# Mutating a minibinder against IbaG/YrbA

A helical tyrosine, set between an arginine-bearing loop and a strand edge, marked the binding site on the acid stress-induced BolA-like protein IbaG/YrbA of *Pleionea mediterranea*. A 93-residue minibinder met this surface with two helices. All structures and binding outcomes were computed, and none was tested experimentally.

Target: MAPEEIKQILEQAFDGADVAADGDGSHFKVRLVSETFDGLRPVKKQQMVYQVLNDHIKSGAIHALSIETYTPQEWEKASKLQLG

Starting binder: GPPREVTELFRIRVKNKKGYEVTVVQELTFPPIEGETLKELRELIRKQVKEIAKRHMKNGEPTEEIKKKIQEEVKDFFKHVRGMIKQVAKQEQ

Co-folded model of the target and the binder:
């Protein structure tokens, strides 16, 4: 499974989200920035993303998955620290 | 400073509709996280492990092959959990 396929799945599931995906064919890292995470507890944000990809994890197309979630406000702060 | 990590042993008993049972055992080592977050994490882990076990057992007796498949998928799920904890711990700081 390619990272681009994961990105497209997540973009379709989280309308308007800024999605980044990377990986080596079995281990993937994703970052989602979405307003849908606003007000949610950290574990809930992770769970929402995991559930969208769960069928591909069950099938073995995704062997390992690392998920980073942000509201747009959280990402604005996080990206400024990286550029600083 | 050196990381302060906690190791928790998860022992989860799962029955299917016919009353057959498996016990899933998995360790998790993680940095300190807030108690409410840890409670949510435990709930998520138990729910997902039960789903994995039930899906492989369906309504049958768990053979050694089925137990192995459950163990492999739970191990992969815990890799995800370790990544989740790193993200959550970072955001709590």
């Amino acid at each position: 499974m390619a990272p681009e396929e994961i990105k497209q799945i997540l973009e379709q599931a989280f309308d308007g989200a800024d999605v980044a995906a990377d990986g080596d064919g079995s281990h993937f890292k994703v970052r989602l920035v979405s307003e849908t995470f606003d007000g949610l507890r950290p574990v809930k944000k992770q769970q929402m993303v995991y559930q969208v990809l769960n069928d591909h994890i069950k099938s073995g197309a995704i062997h390992a998955l690392s998920i980073e979630t942000y509201t747009p406000q959280e990402w604005e702060k996080a990206s400024k620290l990286q550029l600083g | 400073g050196p990381p302060r990590e906690v190791t928790e042993l998860f022992r989860i008993r799962v029955k299917n509709k016919k009353g057959y049972e498996v016990t899933v055992v998995q360790e998790l080592t993680f940095p300190p996280i807030e108690g409410e977050t840890l409670k949510e994490l435990r709930e998520l882990i138990r729910k997902q492990v039960k789903e994995i076990a039930k899906r492989h057992m369906k309504n049958g007796e768990p053979t050694e092959e089925i137990k192995k498949k459950i163990q492999e998928e739970v191990k992969d799920f815990f890799k995800h959990v370790r990544g989740m904890i790193k993200q959550v711990a970072k955001q709590e700081q």

Each mutant was made from and compared with the incumbent, the best design so far. Mutated residues always belong to the binder.

## Glu40 to Leu, Gln48 to Leu, Met84 to Gln

These mutations were a large predicted loss for binding. No reliable complex emerged. In the incumbent's first helix, Glu40 formed a salt bridge with target Arg41, which leucine cannot do, while Gln48 only grazed the target. Met84, in the second helix, had rested against target Gln46.

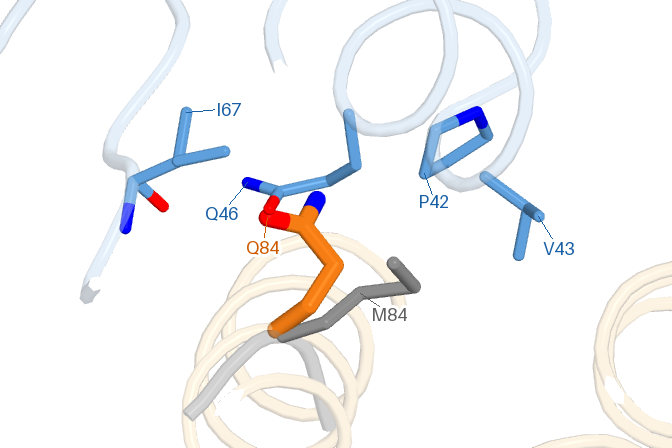
Met84 to Gln, overlaid on the incumbent's pose near target Pro42, Val43 and Gln46, with the old side chain gray, the new one orange and target residues blue. Throughout, dashed lines are the polar contacts of just the one model drawn; the text follows the consensus of the predictions, so the two can differ.

## Asp76 to Tyr, Gln91 to Ile

This mutant likely ranked alongside the incumbent as a binder. In the second helix, Tyr76 kept the contact with target His63. Ile91 lost the hydrogen bond to the target's Thr69 backbone, suggesting that this bond was dispensable.

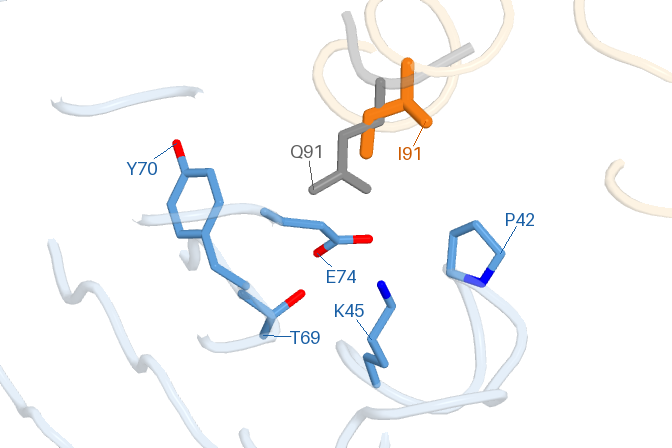
Gln91 to Ile, near target Pro42 and Thr69.

## Glu40 to Leu, Phe77 to Arg

With these mutations included, the binder was expected to underperform the incumbent severely. Its placement became uncertain. The salt bridge was again removed, and a charged side chain replaced the ring lying against target Tyr50.

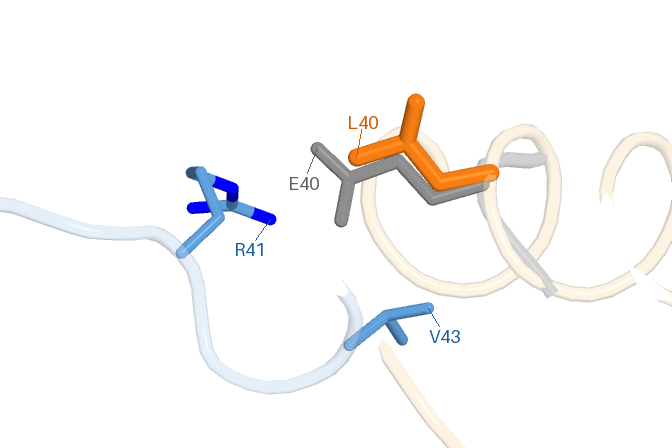
Glu40 to Leu, overlaid on the incumbent's pose beside target Arg41 and Val43.

## Thr37 to Ile, Glu40 to Tyr

The predicted effect on affinity was strongly detrimental. No dependable binding mode was found. Thr37 had hydrogen-bonded to target Arg41, so the arginine probably suffered from losing both polar partners.

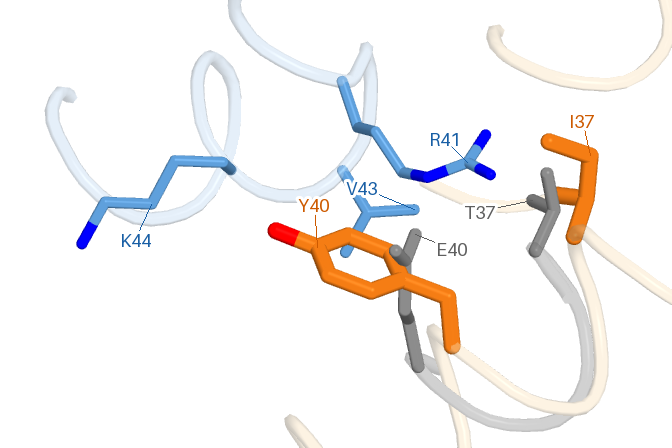
Thr37 to Ile and Glu40 to Tyr, beside target Arg41 and Val43.

## Glu40 to Tyr, Glu73 to Gln, Gln87 to Arg

Given these mutations, the binder was predicted to bind far worse. It found no clear position on the target. Glu73 had only brushed target Lys58, but Gln87 had hydrogen-bonded to the target's Thr69 backbone, and Glu40's charge was again missing.

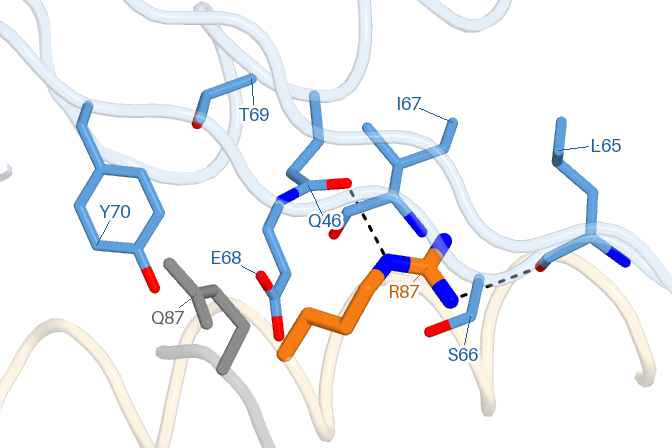
Gln87 to Arg, near target Ile67, Glu68 and Thr69.

## Asp76 to Arg, Phe77 to Leu, Gln91 to Tyr

This mutant and the incumbent were about equivalent in predicted binding. Arg76 and Leu77 made no stable contact, and Tyr91 merely grazed target Pro42. Possibly in compensation, binder His80 reached target Ile57 in place of Ile67, and binder Met84 reached target Tyr50.

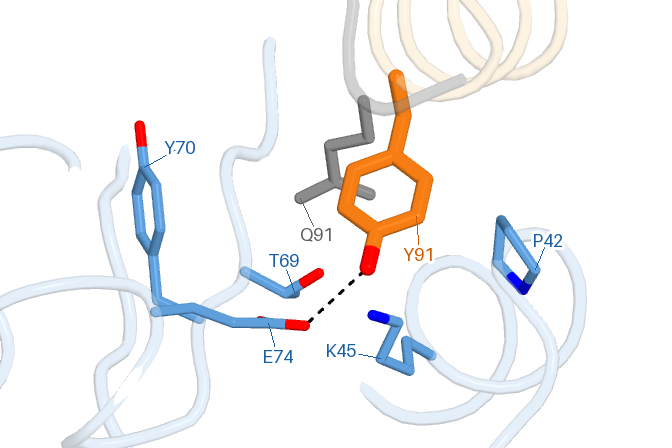
Gln91 to Tyr, near target Pro42 and Thr69.

## Gln48 to Phe, His80 to Phe

This pair was a predicted gain for binding and was carried forward. Unlike the glutamine, Phe48 lay firmly against target Gln47, Tyr50 and Gln51. Phe80 gave up a hydrogen bond to the target's Leu65 backbone but stayed against Tyr50 and Ile67. Nonpolar rings from both helices now flanked the tyrosine, plausibly burying more of it.

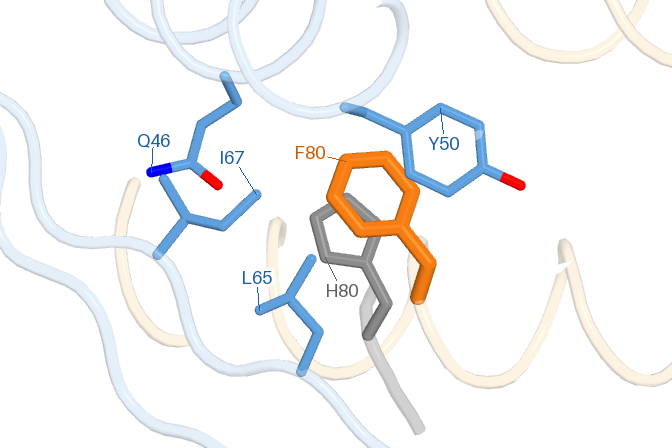
His80 to Phe, near target Tyr50, Leu65 and Ile67.

## Glu34 to Lys, Glu40 to Phe

This mutant likely ranked far below the incumbent as a binder. Its complex could not be modelled reliably. Besides the loss of the salt bridge, a positive charge replaced loop residue Glu34, which had skimmed target Arg41, and may have repelled the arginine.

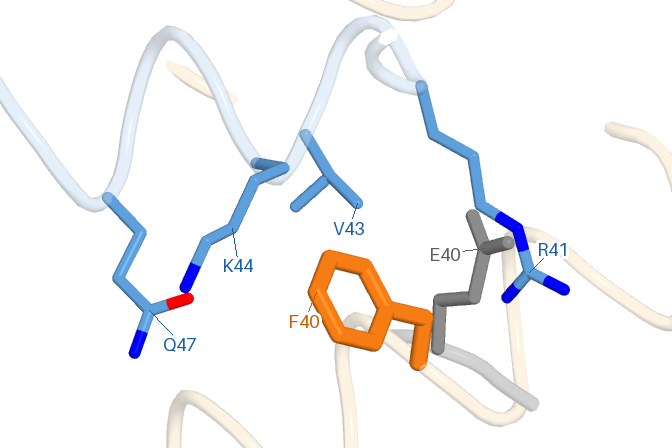
Glu40 to Phe, near target Arg41 and Val43.

## Lys50 to Glu, Gly83 to Asn

With these mutations, the binder was expected to outbind the incumbent, and both were kept. Binder position 50, in the first helix, had no stable contact before or after. In the second helix, Asn83 hydrogen-bonded to the target's Leu65 backbone, which the glycine had not reached; an amide suits such a strand edge. Binder Phe80 also shifted from target Ile67 toward Ile57, Ile62 and His63.

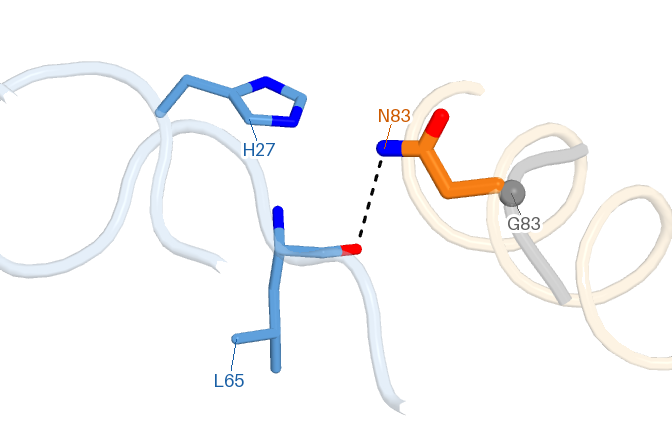
Gly83 to Asn, near target His27 and Leu65.

## Leu44 to Asn, Glu73 to Leu

The computed effect on affinity was severely detrimental. Leu44, in the first helix, had sat against target Val43 and Gln47, which the smaller, polar asparagine hardly reached. Position 73 stayed peripheral. Binder Phe48 also slipped off target Tyr50, suggesting that the leucine had helped seat the helix.

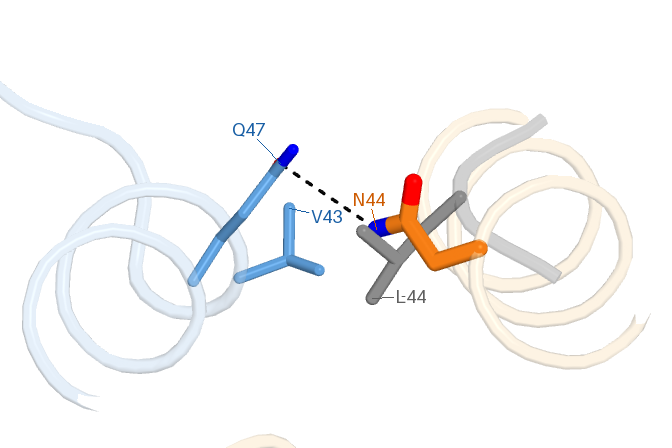
Leu44 to Asn, near target Val43 and Gln47.

## Arg55 to Lys, Asn83 to Thr

Given this pair, the binder was predicted to bind much worse. Lys55, in the first helix, retained a positive charge near target Lys58. Thr83 touched target Ser66 but lost the bond to Leu65, perhaps being too short. Binder Phe80 withdrew from target Ile57, Ile62 and His63.

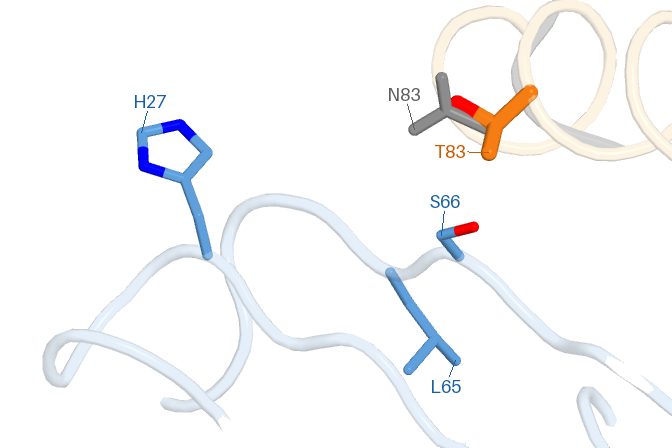
Asn83 to Thr, near target Leu65 and Ser66.

## Glu40 to Trp, Met84 to Tyr

This mutant fell far short of the incumbent in predicted binding. No trustworthy complex was obtained. Tryptophan could not supply the salt bridge, and a rigid tyrosine may have fitted poorly where flexible methionine had met target Gln46.

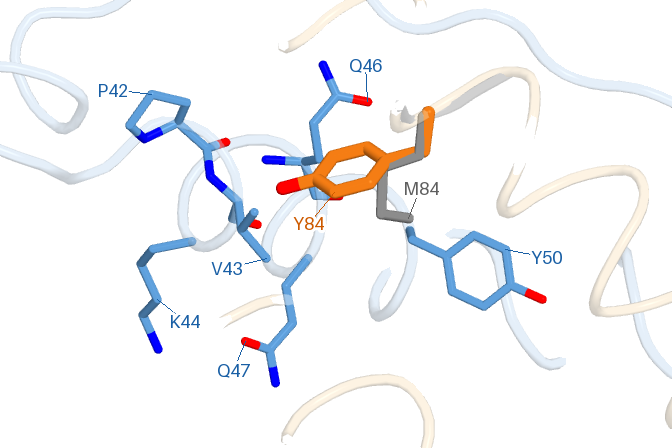
Met84 to Tyr, overlaid on the incumbent's pose near target Gln46 and Tyr50.

## Phe80 to Ile, Gln87 to Leu

These mutations were a large predicted loss for binding. Ile80 kept target Tyr50, Ile57 and Leu65 but lost Ile62, His63 and Ala64, suggesting that it was too small for the patch. Leu87 still touched target Ile67 but lacked the glutamine's hydrogen bond to Ser66.

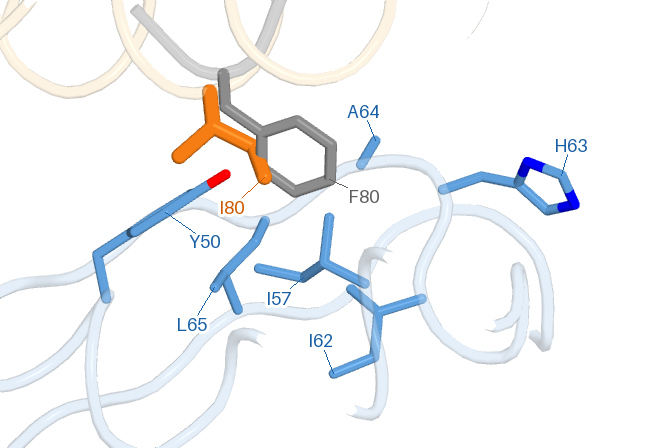
Phe80 to Ile, among target Tyr50, Ile57, Ile62 and Leu65.

## Val25 to Glu, Leu41 to Phe, Asp76 to His

This mutant likely ranked above the incumbent as a binder and replaced it. In the first helix, Phe41 settled against target Val43, which the leucine had only skimmed. His76 hydrogen-bonded to the target's Ile57 backbone, whereas Asp76 by then had no stable contact. Either could have helped. Strand position 25 remained outside the interface.

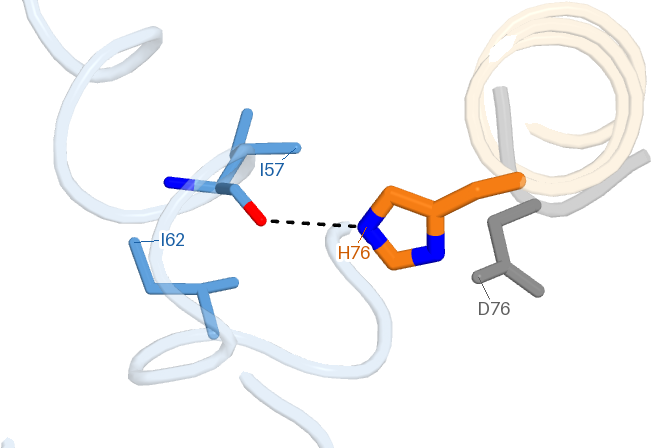
Asp76 to His, near target Ile57 and Ile62.

## Arg55 to Lys, Val88 to Ile

With these mutations, the binder was expected to underperform the incumbent. In the second helix, Ile88 kept the valine's contacts with target Pro42 and Gln46 and added Val43. Lys55 stayed near target Lys58, and binder Lys90 approached target Lys29. Repulsion may have contributed, but the contacts did not clearly explain the loss.

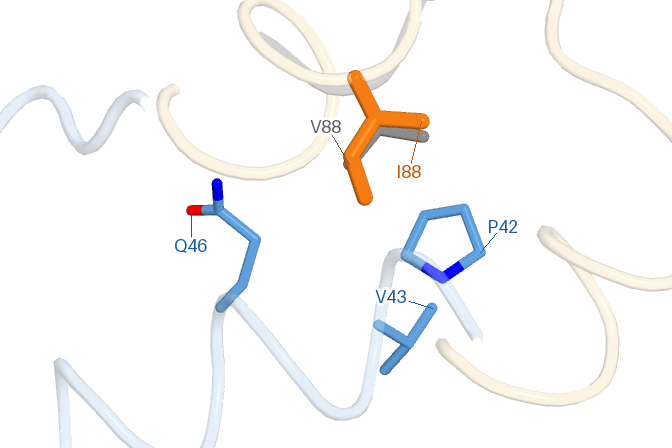
Val88 to Ile, near target Pro42, Val43 and Gln46.

## Phe48 to Tyr, Phe77 to Ala, Gln91 to Leu

The predicted effect on affinity was detrimental. Tyr48 only grazed target Tyr50, and Ala77 lost it altogether. Leu91 exchanged the bond to target Thr69 for contact with Pro42. Poorer coverage of the tyrosine probably outweighed a new salt bridge between binder Glu36 and target Arg41.

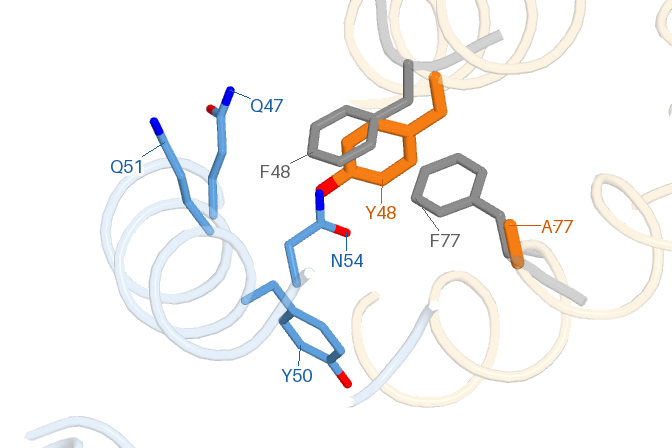
Phe48 to Tyr and Phe77 to Ala, near target Tyr50 and Gln51.

## The final design

The best design carried Val25 to Glu, Leu41 to Phe, Gln48 to Phe, Lys50 to Glu, Asp76 to His, His80 to Phe and Gly83 to Asn. Its interface was modelled with confidence, and its predicted binding far exceeded that of the starting design.

Final binder: GPPREVTELFRIRVKNKKGYEVTVEQELTFPPIEGETLKEFRELIRKFVEEIAKRHMKNGEPTEEIKKKIQEEVKHFFKFVRNMIKQVAKQEQ

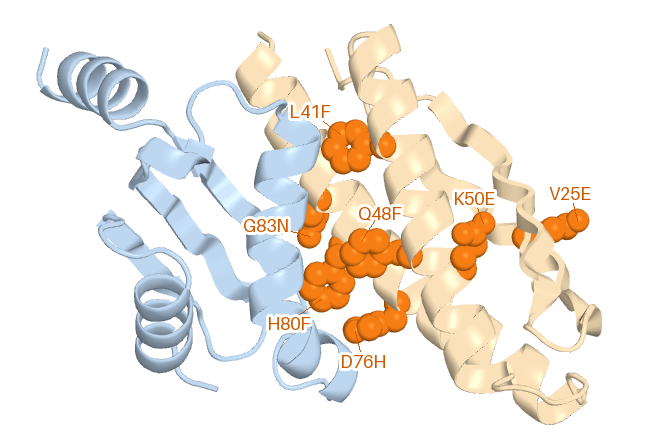
The final complex, with the target pale blue, the binder pale orange and side chains that differ from the start as orange spheres.

## What the target wants from a binder

Because mutations always came in groups, the role of each position remained an inference. The predictions most consistently favored an acidic side chain at binder position 40, facing target Arg41 with support from binder Thr37. Every mutant with a nonpolar or aromatic residue at position 40 lost its reliable binding mode.

They also favored nonpolar cover: binder Phe48 and Phe80 around target Tyr50, and binder Phe41 and Leu44 against target Val43. Polar side chains able to reach the target's backbone, binder Asn83 at Leu65 and His76 at Ile57, complemented this core. Binder position 91 tolerated substitution, as did position 76 before the histidine was introduced.

The predictions argued against a small polar residue at binder position 44, isoleucine at 80 and threonine at 83. Lysine at 55 appeared only in mutants predicted to bind worse, although its contacts offered no reason.